# Shaping a minibinder for a Haloplanus PEP-utilizing enzyme

The target is a PEP-utilizing enzyme from Haloplanus, possibly just one domain of it. The site is mostly helical, with flanking loops.

Target sequence: MAEGFHYTGASIINGTSASTGRATGYAHCVEVDLPEGDRLRFEHIHGVENIQEGDIVVMPDLLPAMCEWVDDADGFVVYGEERLTGRGSTYARQLEIPAVIDCPDIQSKVSTGDVLTVDCNAQWVLIHDQETS

Starting 84-residue binder: SRAKRLYKVAKKILKLLKEELKDNKEAQIIIEFFEESVEFLNEYVEESDDEEKNEELYKKAIKRLIRFYKKNGLDASELEKVLQ

The two are predicted to dock like this:
């Protein structure tokens, strides 16, 4: 697994790097309300307007309609079916935003407010434990 | 309205990008992505009565297009005047 990580109880989710670089920030997990049998469209994605500068956006897909809000983020985690030649990956690469794709397991392990590191060199997302005392 | 003028400016920049980078396949993917983004923004703005926010959203979109234009080695000096 990853050898460059501190032993602090953090979780590692392996993925595929769509871009370069590394970013650490608060997760902003967009909310998805997709009716059965329907195709994902922007109307099914909620909460993009609450993205804060420096966040790591966790999303099923990067849709064109999301651009105005994700522009404030420092990194992306895309957990739906995304390819390195796909539009979201190309966007991250061209805009030089750290992004890890192919992370289907992240939905069950990350909540908005968690601290994430997107590390394109390591090809993973690091989910940091948060001390609650 | 001011937002409607900025929409037209964004569309003109997209046309320039499409022509100037027509032989760059990866750039065309992003330009089409931006085209869809601007069309969605236009629909969003037509349903909104917050003119100041609408104008801000379009300026943000235009800045993104200009940044992409410059990243691809094109001279954006004339385009940057639009944001004045």
């Amino acid at each position: 697994m990853a050898e460059g990580f501190h032993y602090t109880g953090a979780s590692i989710i392996n993925g595929t790097s769509a871009s370069t670089g590394r970013a650490t920030g608060y997760a902003h997990c967009v909310e998805v309300d997709l009716p059965e049998g329907d195709r994902l469209r922007f109307e099914h994605i909620h909460g993009v307007e609450n993205i804060q500068e420096g966040d790591i956006v966790v999303m099923p897909d990067l849709l064109p309609a999301m651009c105005e809000w994700v522009d404030d983020a420092d990194g992306f985690v895309v957990y739906g079916e995304e390819r390195l030649t796909g539009r979201g990956s190309t966007y991250a690469r061209q805009l030089e935003i750290p992004a890890v794709i192919d992370c289907p397991d992240i939905q069950s392990k990350v909540s908005t407010g968690d601290v994430l590191t997107v590390d394109c060199n390591a090809q993973w997302v690091l989910i940091h434990d948060q001390e609650t005392s | 309205s001011r937002a409607k003028r900025l929409y037209k400016v964004a569309k003109k920049i997209l046309k320039l990008l499409k022509e100037e980078l027509k032989d760059n396949k990866e750039a065309q993917i992003i330009i089409e992505f931006f085209e869809e983004s601007v069309e969605f923004l236009n629909e969003y703005v037509e349903e909104s009565d917050d003119e100041e926010k609408n104008e801000e959203l379009y300026k943000k979109a235009i800045k993104r297009l200009i940044r992409f234009y410059k990243k691809n080695g094109l001279d954006a000096s004339e385009l940057e005047k639009v944001l004045q």

On the target, L62, L63, P64, C67 and Y91 form a nonpolar patch. The acidic E68, D71, D72 and E96 lie along one side, with R87, T90 and Q94 also nearby. The binder faces this surface with its second and third helices.

All structures and binding changes here are computed, and none is confirmed by measurement. Each mutant carries several binder swaps and is compared with the parent sequence, the best design so far.

## A61→S, K63→R, R64→I

The modelled interface improves greatly. S61 gains a hydrogen bond to target E68, and R63 forms a salt bridge with target D71 that the lysine lacked. I64 gives up the arginine's bridges to those acids and its contact with target Y91, resting against target C67 and D71. Nonpolar packing flanked by polar partners may suit this spot, though no swap is isolated. This mutant becomes the parent sequence.

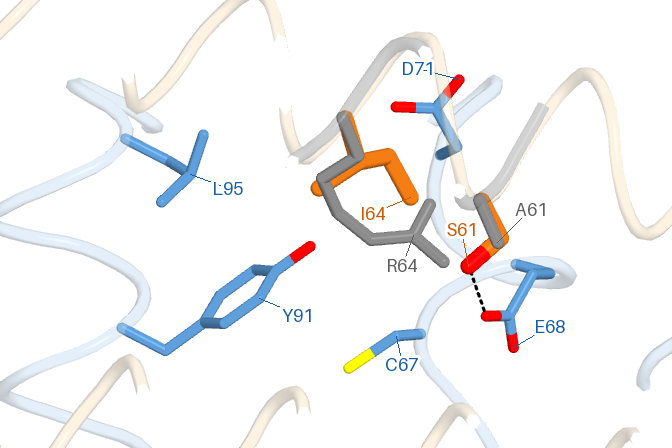
R64→I and A61→S near target C67, E68, D71 and Y91, with old side chains gray, new ones orange and target residues blue. Throughout, dashed lines are the polar contacts of just the one model drawn; the description keeps to bonds found in a majority of the models.

## I30→L, F34→Y, S61→A

This mutant ranks lower and is set aside. L30 keeps target Y91 and Q94 but loses T90, while Y34 adds a contact with target C67 as binder I64 loses its own. A61 has no hydroxyl to offer target E68. The extra aromatic contact apparently fails to offset the other changes.

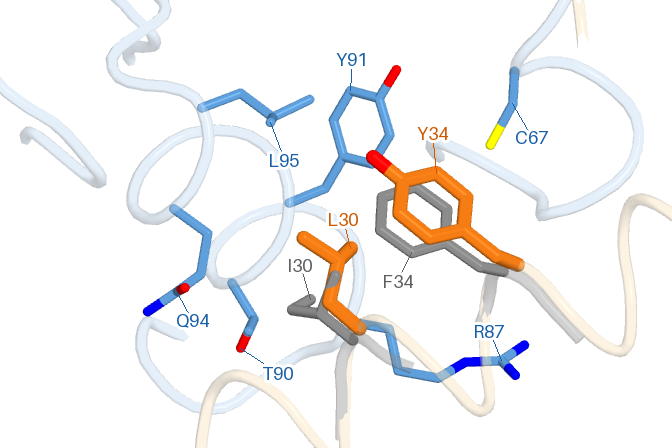
I30→L and F34→Y beside target C67, T90, Y91 and Q94.

## F33→L, L41→A, L57→N

The prediction puts this mutant far behind, with no reliable binding arrangement. In the parent sequence, F33 nestles among target L62, L63, P64, C67, R87 and Y91, while L41 lies against target E68 and L57 against target W69. Shrinking two side chains and making the third polar plausibly removes too much nonpolar surface.

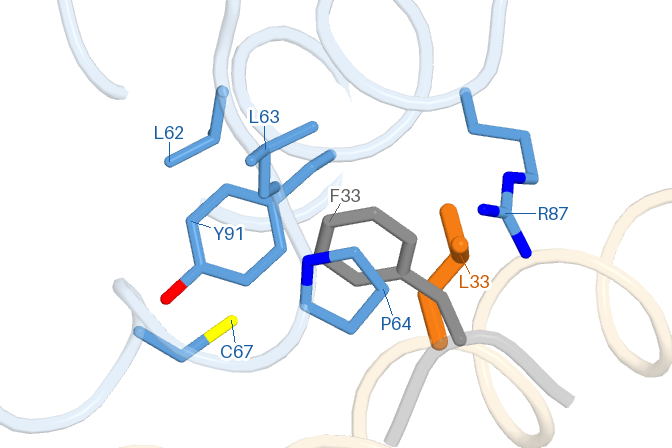
F33→L overlaid on the parent pose, among target L62, L63, P64, C67, R87 and Y91.

## E36→A, F40→Y, L57→Y

The modelled interface deteriorates sharply. A36 still touches target P64 but cannot form the glutamate's salt bridge to target R87. Y40 trades target F42 for L40 and P64, keeping A65. Y57 stays against target W69, which binder K53 leaves. The missing charge pair is a likely cost, although either tyrosine may contribute.

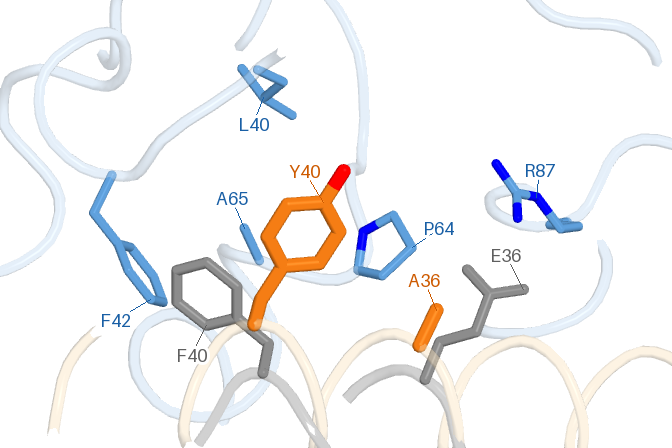
F40→Y and E36→A near target L40, F42, P64, A65 and R87.

## I30→D, I64→L, K71→E

This combination is predicted to bind much worse. D30 retains target T90 but loses Y91 and Q94, and binder E26 loses its contacts too. L64 shifts from target C67 and D71 to Y91 and L95. E71 abandons the lysine's bridge to target E96. Acids probably fit poorly both beside the nonpolar patch and opposite another acid.

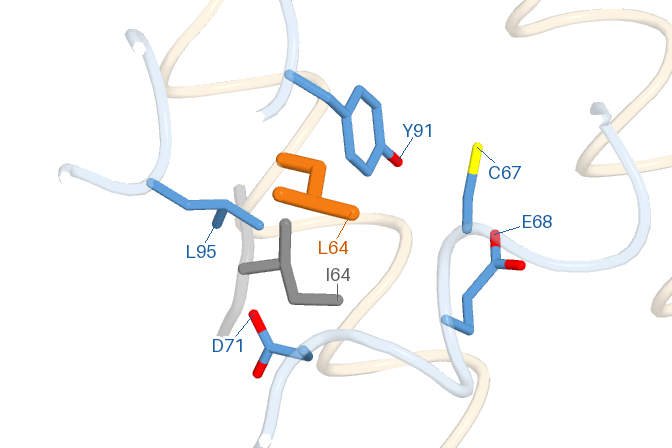
I64→L among target C67, D71, Y91 and L95.

## L41→Y, I64→Y, F68→S

The mutant ranks far lower, and its position on the target is uncertain. Bulky rings replace the side chains that met target E68, C67 and D71, while a small serine replaces the ring against target Q94. Crowding and lost packing are both possible, but there are no dependable new contacts to check.

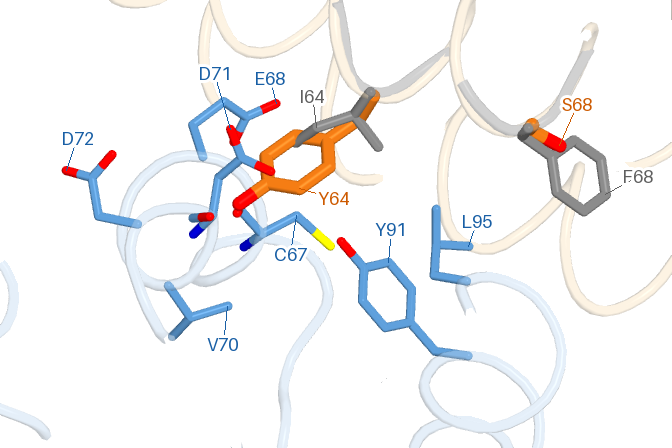
I64→Y and F68→S overlaid on the parent pose, near target C67, D71, Y91 and L95.

## F33→A, F34→W, I64→T

These swaps come out far behind in the prediction. The binder leaves its site: W34 meets target T24 instead of Y91 and hydrogen-bonds to its backbone, T64 lies against target Y26, and A33 makes only glancing contacts. Removing the F33 ring may leave too little to hold the original patch.

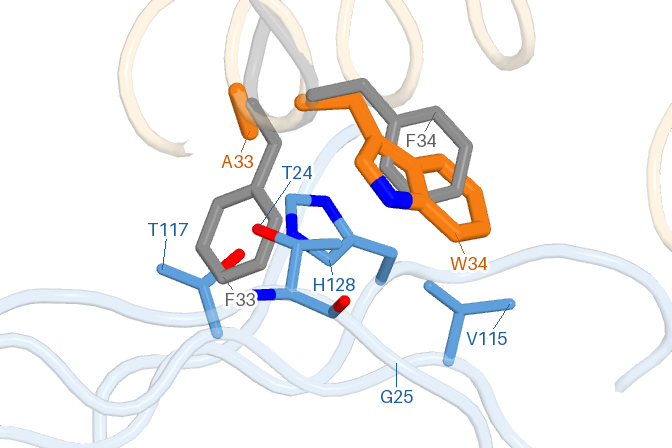
F33→A and F34→W near target T24, T117 and H128, with the old binder overlaid on the new pose.

## L41→F, R63→Q, R67→K

Predicted binding is much worse. Neutral Q63 loses the salt bridge to target D71. F41 still lies against target E68, and K67 preserves the arginine's contacts with target D71 and L95, while binder K53 slips off target W69. The lost charge or the added bulk at 41 could be responsible, so the parent sequence stays.

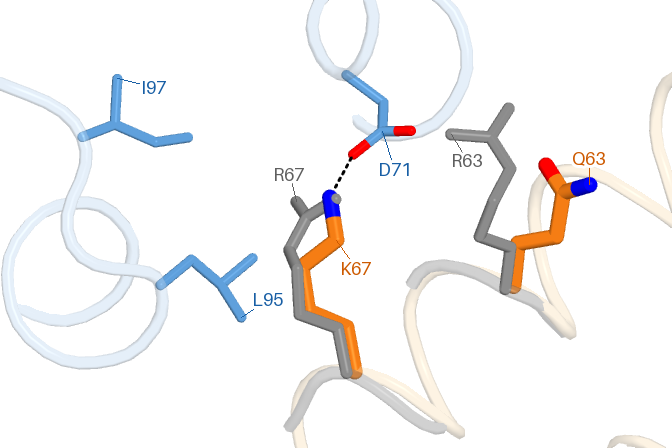
R67→K and R63→Q beside target D71 and L95.

## E26→D, F34→I, R67→K

The mutant ranks higher and becomes the parent sequence. The shorter D26 gives up the glutamate's contacts with target T90 and R93 and only grazes Q94. K67 keeps target L95 but here lacks the D71 bridge. I34 maintains contact with target Y91, which binder I64 now reaches too. Closer packing around that ring may help, but the contacts do not readily explain the gain.

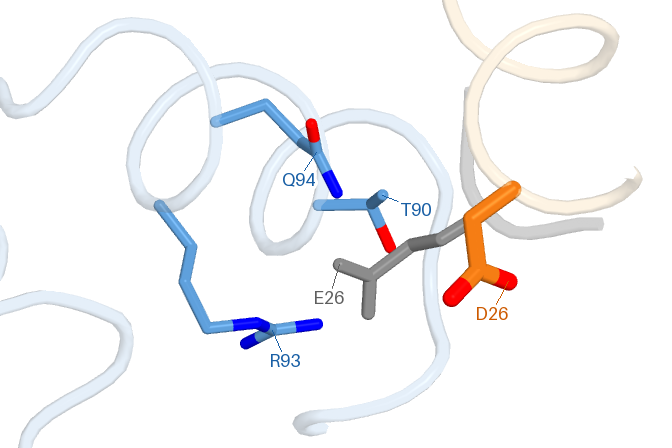
E26→D near target T90, R93 and Q94.

## I30→A, F40→D, F68→L

The modelled interface improves, and all three swaps are carried forward. A30 keeps only target Q94, releasing T90 and Y91, while D40 keeps target A65 and releases F42. L68 settles against target Q94, which the phenylalanine had only been brushing. Binder D26 and I29 now rest on target T90, and binder S37 regains target P64. Smaller side chains may let the helices seat more closely.

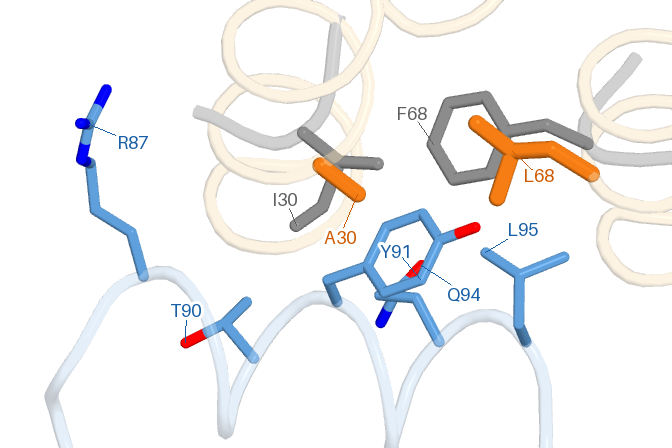
I30→A and F68→L beside target T90, Y91, Q94 and L95.

## E36→D, K60→I, L68→Q

This mutant comes out behind in the prediction. D36 preserves the bridge to target R87, and Q68 replaces packing against target Q94 with a hydrogen bond. I60 touches target E68 and D71 but loses the lysine's bridge to D72. A nonpolar side chain is probably a poor match for these acids.

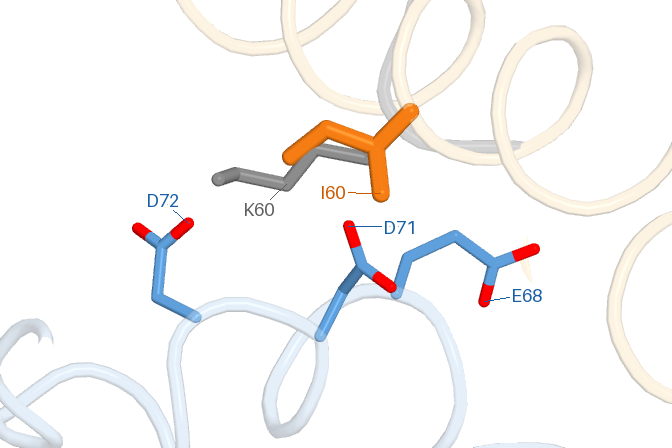
K60→I facing target E68, D71 and D72.

## I34→R, Y44→F, R63→H

The new sequence is predicted to bind worse. R34 stays against target Y91 and gains a bridge to target E68, while binder S37 loses its hydrogen bond to that acid. F44 no longer holds target W69, and H63, largely uncharged at neutral pH, loses target D71. The new salt bridge seems insufficient to cover these losses.

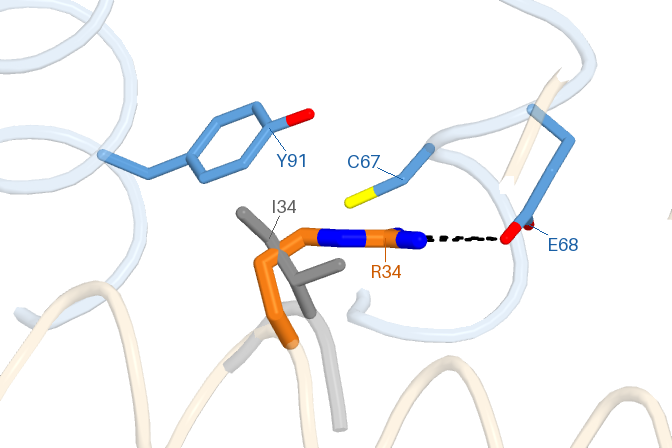
I34→R near target C67, E68 and Y91.

## K53→R, S61→A, K71→R

The mutant ranks about level, and the parent sequence is retained. R53 loosens the contact with target W69, and A61 loses the hydrogen bond to target E68. R71 keeps the bridge to target E96 and adds a hydrogen bond to the backbone of target L95. Either these effects cancel or each is small, so the S61 hydroxyl looks dispensable in this setting.

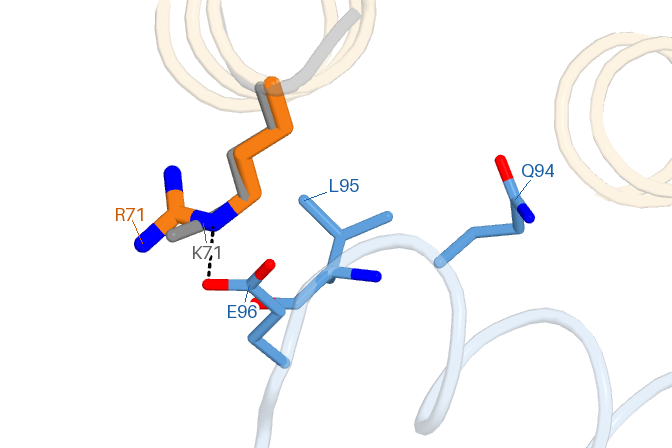
K71→R beside target Q94, L95 and E96.

## F33→Y, E36→W, K71→M

The modelled interface deteriorates greatly. Y33 stays in the patch and hydrogen-bonds to the backbone of target L62 and L63. W36 touches target R39 and P64 but loses the R87 bridge. M71 loses the bridge to target E96, and binder K67 loses one it had regained with target D71. New bridges to target R39 and R41 apparently do not compensate, and the effect of the Y33 hydroxyl cannot be separated out.

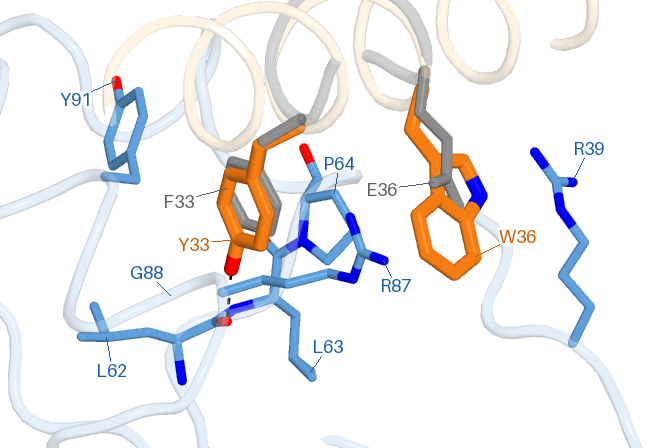
F33→Y and E36→W among target R39, L62, L63, P64, R87 and Y91.

## I29→Y, L41→E, K53→E

This mutant ranks far lower. Y29 only skims target T90, where the isoleucine lay against both T90 and R87. E41 puts a negative charge close to target E68, and E53 loses target W69. Repulsion on this acidic side, together with poorer packing, is a reasonable explanation.

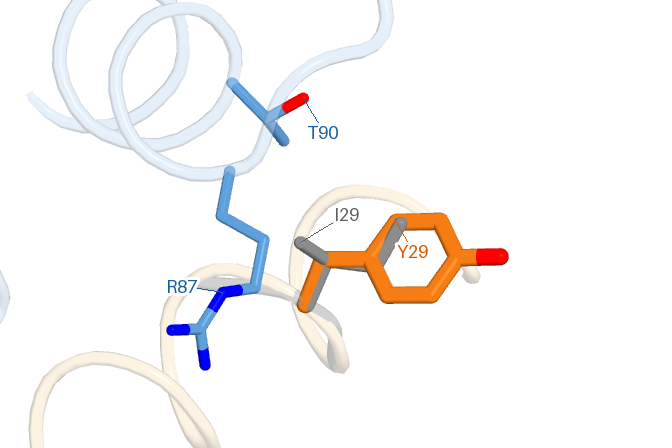
I29→Y next to target R87 and T90.

## S37→R, L57→A, L68→T

These swaps are predicted to bind far worse. R37 forms a bridge to target E68 but gives up the serine's contact with target C67 and its hydrogen bond to the P64 backbone. A57 loses target W69, and T68 loses target Q94. Binder D40, L41 and K53 also disengage, suggesting that the long arginine, the smaller side chains or both unsettle the fit.

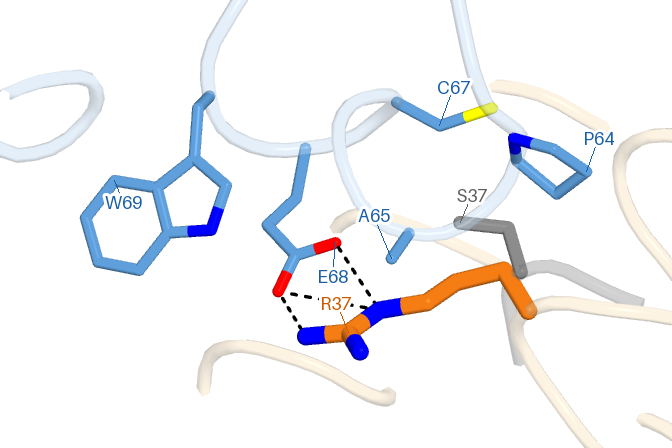
S37→R among target P64, A65, C67, E68 and W69.

## The overall best design

The best design combines A61→S, K63→R and R64→I with E26→D, F34→I and R67→K, then I30→A, F40→D and F68→L. It ranks far above the start, with a confidently predicted interface.

Final sequence: SRAKRLYKVAKKILKLLKEELKDNKDAQIAIEFIEESVEDLNEYVEESDDEEKNEELYKKSIRILIKLYKKNGLDASELEKVLQ

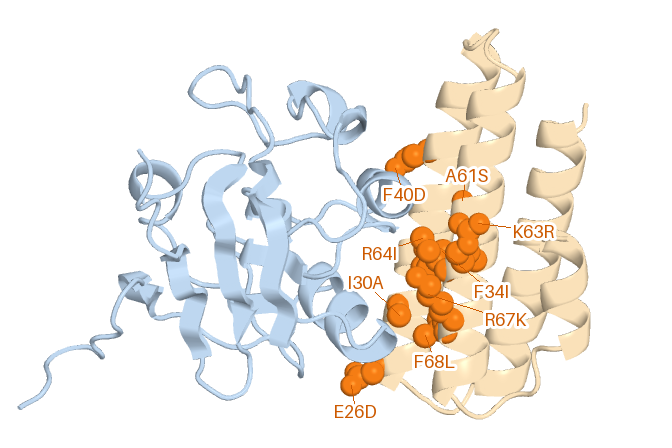
The final complex, with the target pale blue, the binder pale orange and side chains that differ from the start as orange spheres.

## What this target wants

Since swaps come in groups, these preferences are inferences. At the center, the predictions favor binder F33 in the patch around target L62, L63, P64, C67 and Y91, supported by isoleucines at binder positions 29, 34 and 64. They favor a small S37 that can reach the target's P64 backbone and E68, and binder L41, Y44 and L57 along target E68 and W69. Every mutant altering 33, 41 or 57 ranks far lower.

Around this core, the predictions favor complementary charges: binder E36 opposite target R87, K60 opposite target D72, R63 and K67 opposite target D71, and lysine or arginine at binder 71 opposite target E96. Modest side chains serve at the edges, as in binder D26, A30, D40 and L68.

The predictions disfavor shrinking F33, adding bulk at binder 37, 41 or 64, neutralizing the charged partners, and placing acids opposite target E68 or E96. An extra hydrogen bond or salt bridge offers little predicted benefit when existing contacts are lost along with it.